# Fitting an antibody Fv to a HIRAN domain

How does a binder grip a surface where aromatic rings, charged side chains and exposed loop backbone lie side by side? It has to cover the rings without leaving polar groups short of partners. That is the problem at this site on a HIRAN domain-containing protein from Flavobacteriaceae. Every structure here is a model, and every binding outcome is computed rather than measured.

Target sequence: MQRDYFLRFNIAGFSYYEGAIAFKKLQIGKKLNLKPEPKNVHDKHAVEIYFKTLKLGYIPRQDSRKIALLLKYGFDKFQARIQCINPEAHPEAQIEVILYLVEKKAV

Starting antibody Fv: VH: EVQLVQSGAEVKKPGSSVKVSCKASGYTSTRYSDHWVRQAPGQGLEWIGEIIGNSGKTKYNQKFKDRATLTVDKSTSTAYMELSSLRSEDTAVYYCARLEVGPGGEITIVWGQGTLVTVSS VL: DIQMTQSPSSVSASVGDRVTITCKASQSIRNFLAWYQQKPGKSPKLLIYKANNLQSGVPSRFSDSGSGTDFTLTISSLQPEDFATYFCQQKVLYPLTFGGGTKVEIK

The two are predicted to dock like this:
Amino acid sequence: MQRDYFLRFNIAGFSYYEGAIAFKKLQIGKKLNLKPEPKNVHDKHAVEIYFKTLKLGYIPRQDSRKIALLLKYGFDKFQARIQCINPEAHPEAQIEVILYLVEKKAV
Amino acid sequence: EVQLVQSGAEVKKPGSSVKVSCKASGYTSTRYSDHWVRQAPGQGLEWIGEIIGNSGKTKYNQKFKDRATLTVDKSTSTAYMELSSLRSEDTAVYYCARLEVGPGGEITIVWGQGTLVTVSS
Amino acid sequence: DIQMTQSPSSVSASVGDRVTITCKASQSIRNFLAWYQQKPGKSPKLLIYKANNLQSGVPSRFSDSGSGTDFTLTISSLQPEDFATYFCQQKVLYPLTFGGGTKVEIK
């Protein structure tokens, strides 16, 4: 399966959601799910990040608009994975996500 | 908009304790952390610690370990910083600051007005 | 602890001048740097977070460059309201240390 690097970012808001519950299960390479929040009163382009059913936080604002718009119009070629875990860092610096473009939708 | 109002100036003797309050009013999120920072006269800013509002988890600058205590009273929307075993070098303006991290990592920060604590014999 | 070293400690400038302030970290902080402005008798005000992210309501004449250990705050055309003390802060590792400050004074 071909995949191309698209974007890399740290999860925003990691300490405010279910990151602590998820933390021991997070490993480099694990898949993450992206969920647009178009009805978010603070940012209609907000994109949530989940590990399974656990909310980890958001794609940073500087990156989220373009991703949210692509998802809104049916783009389904994103694959998000954990790139880096820094347990000793401040929570905003603990989890780095890599976003790939894939030739086929991941199953 | 959230406003933070701190308790008034205090004069303390060496060896005593001070407890500075920081009351939040207006709209407040449940997703925030309160930071405490001090500034000695004519000096820079020094980070004391952080308390996460919903969990109550704290992190302290090691310099203040065992002397500083951060707490939150959710029923009154008031944060507290207590500093014990005061010395003259603890004379400073003490600030609370509420940091909210919104969707997309947008940072909103509101500062209290500061509380002058003077430690003198 | 991560030491943050600001230079210069003060600068005299005129309205309309370009002002640059540097901040050096004792180890890499990637892009987890914030800049604050503080006027006499007032609490600090956030200008820039996570390097290159201008806080809402902050004029576009403020900008930041750098990553890793070396950072620069630039005021492209100094205005009367910009005479203040500026602080950097690293937000990657506890304790969240500040630089020593740079006072921008009227010439």

HC and LC mark residues of the binder's heavy and light chains. Numbering runs sequentially along each chain and follows no antibody scheme.

## Around the CDR-H3 and CDR-L3 loops

Q: What verdict would you give HC G102I, in CDR-H3, for binding the target?

A: Neutral; predicted binding is flat. The glycine has no stable partner, whereas isoleucine rests against target His42, and neighbouring HC Val101 gains contact with target Gly13. The extra packing brings no clear benefit, so the starting design stays.

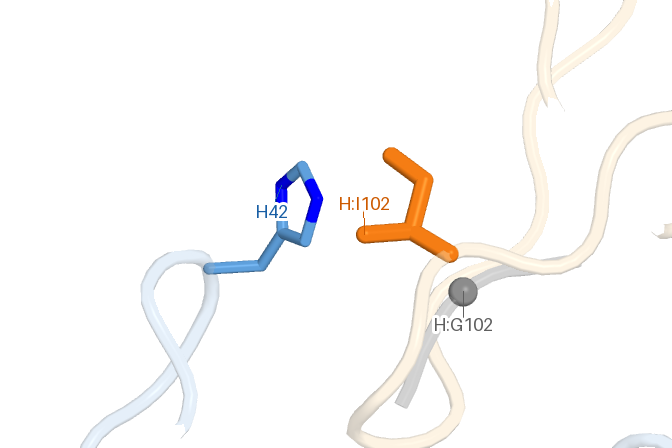
HC G102I beside target His42, with the old residue in gray, the new one in orange and the target in blue. Throughout, dashed lines are the polar contacts of just the one model drawn; only those that persist from model to model count as bonds in the text.

Q: If we introduce LC V92T in CDR-L3, should we expect the binder to improve?

A: No, expect no meaningful change. Valine and the similarly shaped threonine both form a main-chain hydrogen bond with the backbone of target His90. That bond needs no particular side chain, which probably explains the tolerance. Valine stays.

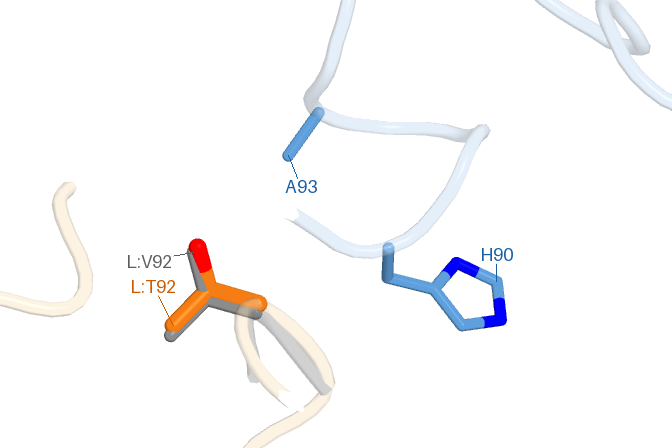
LC V92T with target His90 and Ala93.

Q: With HC G53L, HC G102I and LC N31D together, would the binder hold the target more firmly?

A: Yes, a firmer hold is predicted. HC Ile102 again meets target His42, and HC Val101 reaches target Gly13. Neither HC position 53 in CDR-H2 nor LC position 31 in CDR-L1 has a lasting target contact, before or after.

Since HC G102I alone is neutral, these contacts do not explain the gain, and no single substitution can take the credit. All three carry forward into the best design so far.

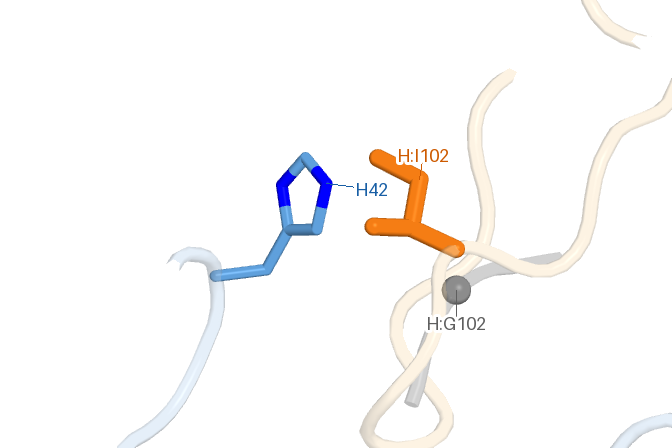
HC G102I next to target His42.

Q: Would the variant combining HC G104Y, LC K91A and LC Y94L hurt the binder's grip?

A: Yes, predicted binding weakens greatly. Beforehand, HC Gly104 lies lightly against a patch including target Asn40, Asp43, Tyr58 and Arg61. LC Lys91 grazes target His90, and LC Tyr94 lies against target His90 and Pro91.

The variant cannot be placed reliably on the target, so its contacts are unknown. Crowding at the glycine and loss of the light-chain ring are both plausible causes. None of the substitutions is kept.

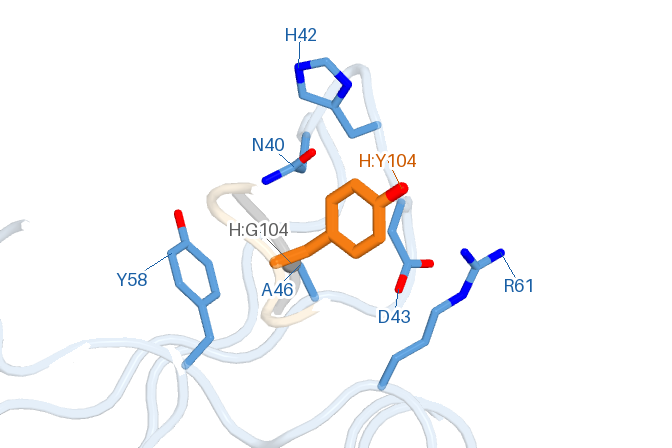
HC G104Y with target Asn40, His42, Asp43, Ala46, Tyr58 and Arg61.

Q: How would you judge LC V92F for binding the target?

A: Neutral; computed binding stays level. Phenylalanine preserves the backbone hydrogen bond to target His90 and adds packing against target Ala89 and Ala93. As with threonine, the main chain seems to matter more than the side chain, and valine remains.

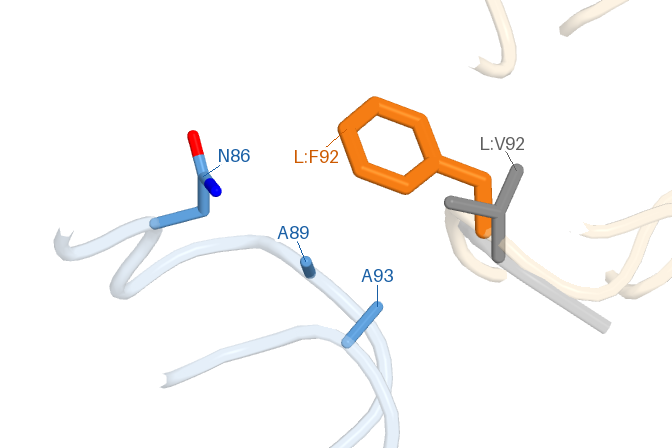
LC V92F with target Asn86, Ala89 and Ala93.

Q: If we introduce LC Y94L by itself, should we expect improvement?

A: No, expect a steep decline. Tyrosine lies against target His90 and Pro91, but leucine yields no trustworthy model of the complex. A flat aromatic face suits histidine and proline rings, and a branched aliphatic group apparently cannot replace it.

This substitution could by itself account for the earlier triple variant's decline, though that does not clear the other two. Tyrosine stays.

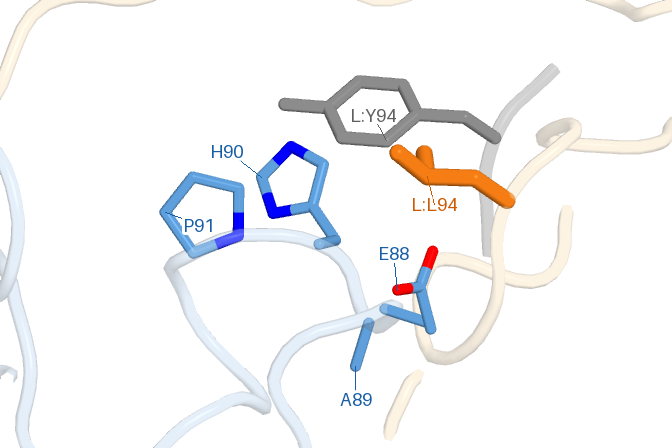
LC Y94L with target Glu88, Ala89, His90 and Pro91.

Q: Given HC E106G, LC K91P and LC V92T, would the binder hold on more firmly?

A: No, it is predicted to hold about as firmly as before. In CDR-H3, HC Glu106 gives up its packing and salt bridge with target Arg61, which glycine only brushes. LC Pro91 grazes target His90 as lysine does, while LC Thr92 keeps the backbone bond and adds contact with target Ala93.

Elsewhere, HC Tyr32 gains hydrogen bonds to target Glu92 and the backbone of target Ser15. HC Arg31 loses its packing against target Tyr16 and Tyr17, and HC Val101 leaves target Gly13. Gains and losses may cancel, and the variant is set aside.

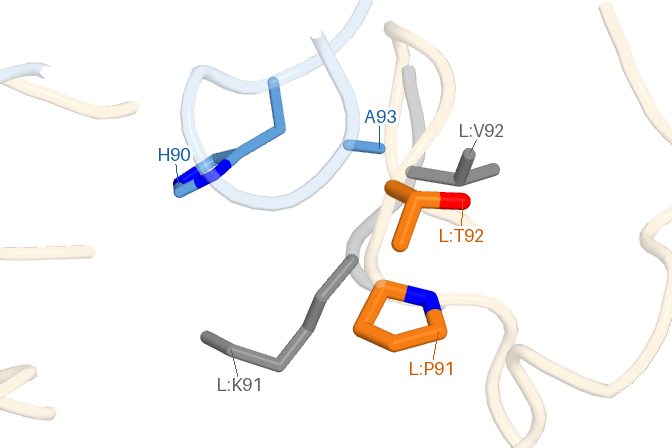
LC V92T and LC K91P with target His90 and Ala93.

## The light-chain face and neighbouring CDR-H3

Q: Would the LC Y94K variant hurt the binder's grip on the target?

A: Yes, it is expected to weaken binding severely. The ring that lies against target His90 and Pro91 gives way to a flexible, charged chain, and no dependable bound arrangement emerges. With both leucine and lysine faring badly, the likely requirement is tyrosine's broad ring, which is retained.

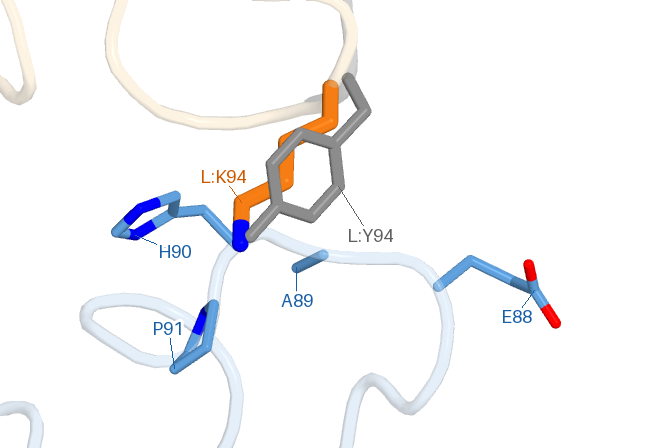
LC Y94K laid onto the earlier design's pose, with target Glu88, Ala89, His90 and Pro91.

Q: What is your verdict on LC F32T in CDR-L1?

A: Unfavourable; predicted binding goes down. Phenylalanine spans target Asn10, Glu92 and Ala93, whereas the smaller threonine only just reaches Asn10. LC Tyr94 also loses target Pro91, and LC Arg30 comes near the like charge of target Arg8. Lost coverage, perhaps with some repulsion, is a reasonable explanation. Phenylalanine stays.

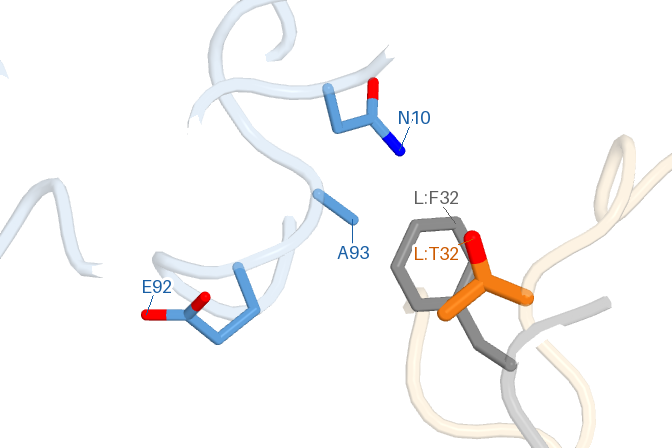
LC F32T with target Asn10, Glu92 and Ala93.

Q: If we combine HC V101L, HC G104K and LC R30F, should the binder improve?

A: No, expect a large decline. HC Leu101 keeps valine's contacts with target Ala12, Gly13 and Tyr16 and adds Tyr17. HC Lys104 presses against target His42, Asp43 and Arg61, in a region that glycine only skims. LC Phe30 loses arginine's hydrogen bond to the backbone of target Ala93 and finds no stable replacement.

The lysine may crowd the loop or repel target Arg61, and the lost hydrogen bond may also matter. These effects cannot be separated, and all three substitutions are dropped.

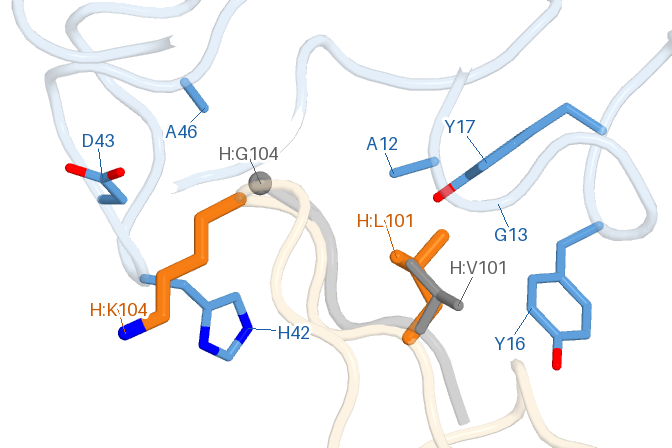
HC G104K and HC V101L with target residues including Tyr16, Tyr17, His42 and Asp43.

Q: With LC K91L in CDR-L3, would the binder hold the target more firmly?

A: Yes, the modelled hold is firmer. Both side chains make only glancing contact with target His90. Meanwhile, LC Tyr94 loses its packing against target Pro91, as does LC Leu96 against target His90, so the contacts do not explain the gain. Leucine may suit a partly buried position better than a charged lysine does. LC K91L joins the best design so far.

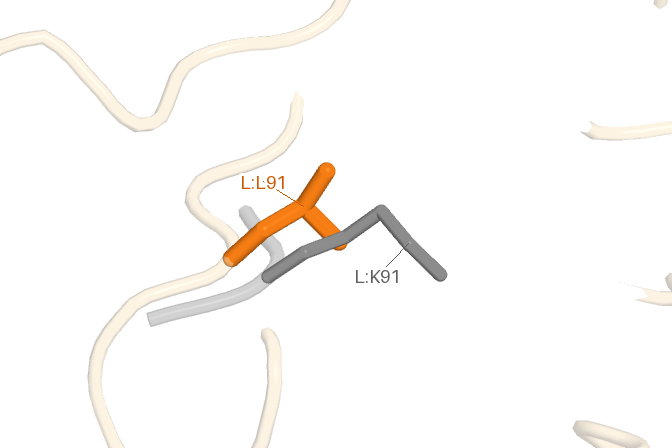
LC K91L, with no target residue near enough to be drawn.

Q: Would HC I102H in CDR-H3 hurt the binder's grip?

A: Yes, predicted binding weakens. Isoleucine sits against target His42, but histidine scarcely reaches it. LC Leu96 regains target His90 without making up the difference. Since glycine and isoleucine perform alike in the starting design, lost packing may be only part of the cause, and the polar ring may carry its own cost. Isoleucine stays.

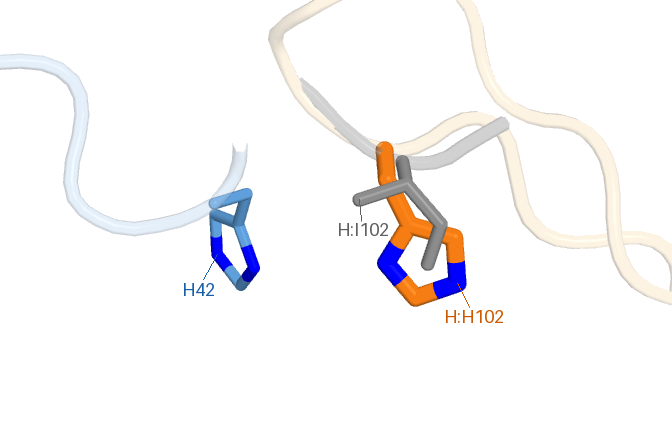
HC I102H beside target His42.

## Across the heavy-chain loops

Q: What verdict would you give HC G56L in CDR-H2?

A: Neutral; modelled binding is flat. Neither residue has a persistent target contact, so the added hydrocarbon seems to have nothing to cover. Nearby HC Asn54 gains a hydrogen bond to the backbone of target Ser15, with no evident benefit. Glycine remains.

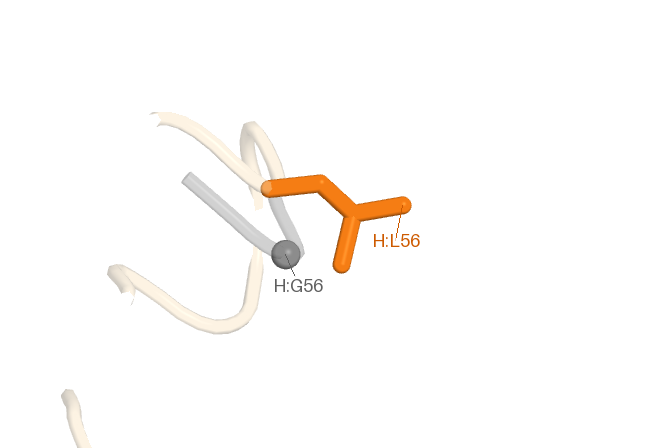
HC G56L, with no target residue close enough to show.

Q: If we introduce HC E50Y in CDR-H2, should we expect a better binder?

A: No, expect a decline. In the best design so far, glutamate forms a hydrogen bond with target His90. Tyrosine touches the same residue but loses that bond. A carboxylate is a good acceptor for a histidine NH, and packing alone appears to be a poor exchange. Glutamate is kept.

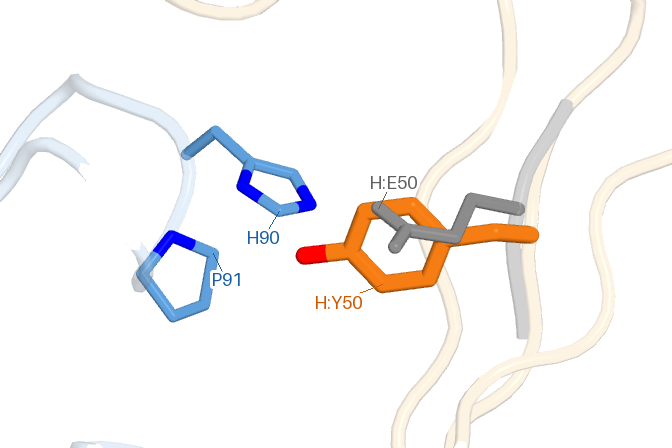
HC E50Y with target His90 and Pro91.

Q: With HC E106G alone, would the binder hold on more firmly?

A: Yes, firmer binding is predicted. At this stage the glutamate rests against target Arg61 without its earlier salt bridge, and glycine leaves only a faint contact. HC Ile107 gains packing against target Glu92, while HC Val101 loses target Gly13.

Removing a poorly paired charge may let CDR-H3 settle differently. The earlier neutral variant containing this substitution gives up a salt bridge and changes two other residues, which could explain the difference. HC E106G is carried forward.

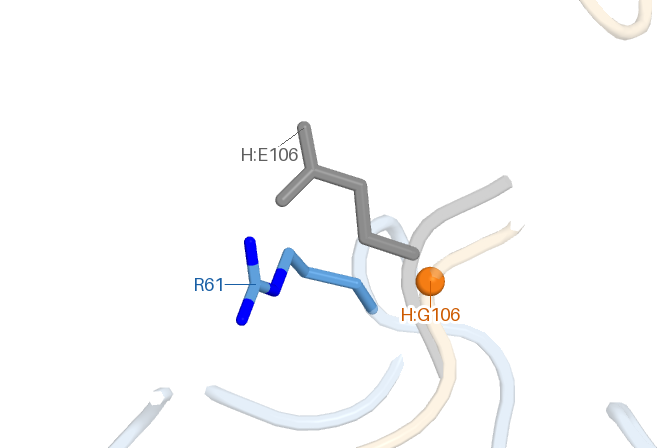
HC E106G beside target Arg61.

Q: Would HC N54F in CDR-H2 loosen the binder's grip?

A: Yes, computed binding falls sharply. Asparagine now forms a hydrogen bond with the backbone of target Tyr16. Phenylalanine's side chain cannot do so and finds no steady partner.

CDR-H1 changes too. HC Ser29 loses its backbone hydrogen bond to target Tyr16, and HC Tyr32 loses its contact with target Gly13 and its bond to the target Ser15 backbone. HC Arg31 returns to target Tyr16 and Tyr17, and HC Val101 to target Gly13, but this packing apparently cannot replace the polar network. Asparagine stays.

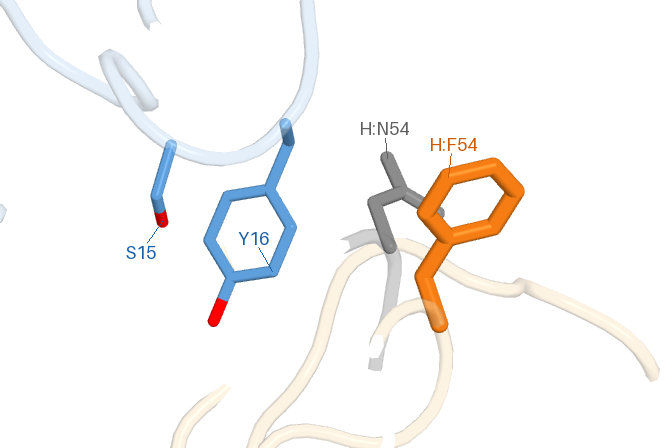
HC N54F with target Ser15 and Tyr16.

Q: How would you judge HC R31W in CDR-H1?

A: Strongly unfavourable; predicted binding drops a long way. Arginine only brushes target Tyr16, whereas tryptophan lies against both Tyr16 and Tyr17. Hydrogen bonds appear between the HC Tyr32 backbone and target Tyr16, and between LC Arg30 and the target Ala93 backbone. HC Val101 also regains target Gly13.

However, HC Ser29 and HC Tyr32 lose the same interactions as with HC N54F. The shared pattern suggests that the seating of CDR-H1 matters more than added aromatic contact. Arginine is kept.

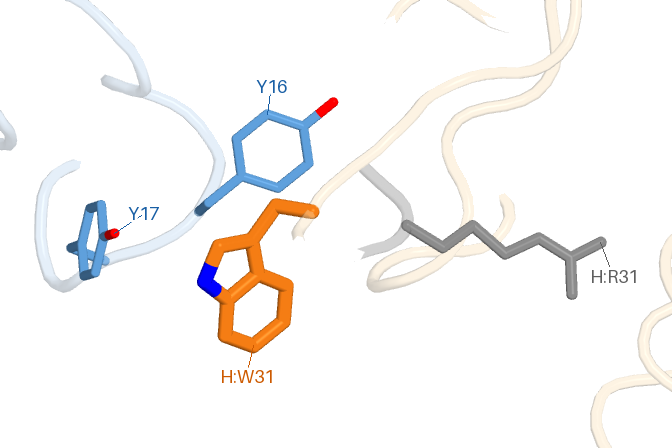
HC R31W with target Tyr16 and Tyr17.

## The whole interface

The best design overall carries HC G53L, G102I and E106G with LC N31D and K91L. It is predicted to bind far better than the starting design, and its interface is modelled with confidence.

Final sequence: VH: EVQLVQSGAEVKKPGSSVKVSCKASGYTSTRYSDHWVRQAPGQGLEWIGEIILNSGKTKYNQKFKDRATLTVDKSTSTAYMELSSLRSEDTAVYYCARLEVIPGGGITIVWGQGTLVTVSS VL: DIQMTQSPSSVSASVGDRVTITCKASQSIRDFLAWYQQKPGKSPKLLIYKANNLQSGVPSRFSDSGSGTDFTLTISSLQPEDFATYFCQQLVLYPLTFGGGTKVEIK

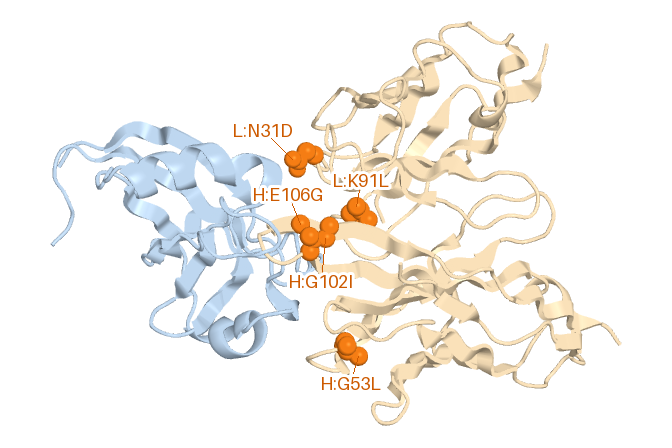
The whole final complex, with the target in pale blue, the binder in pale orange and the side chains that differ from the start as orange spheres.

The predictions favour aromatic side chains at LC Tyr94, against target Ala89 and His90, and at LC Phe32, across target Asn10, Glu92 and Ala93. Target His90 also appears to want a hydrogen-bond acceptor, supplied by HC Glu50. LC position 92 bonds through its backbone and tolerates valine, threonine or phenylalanine, while LC position 91 does better with leucine than lysine.

Around target Ser15 and Tyr16, the models favour the hydrogen bonds of HC Asn54, HC Tyr32 and the HC Ser29 backbone. In CDR-H3, they prefer isoleucine to histidine at HC position 102, and glycine to a glutamate lacking its salt bridge at HC position 106. Keeping HC Gly104 small looks prudent, although no variant tests it alone.

The predictions argue against removing the light-chain rings at positions 32 and 94, and against putting bulky aromatics at HC positions 31, 50 and 54, where the variants give up existing hydrogen bonds. On this target, added contact alone is a poor guide to predicted binding.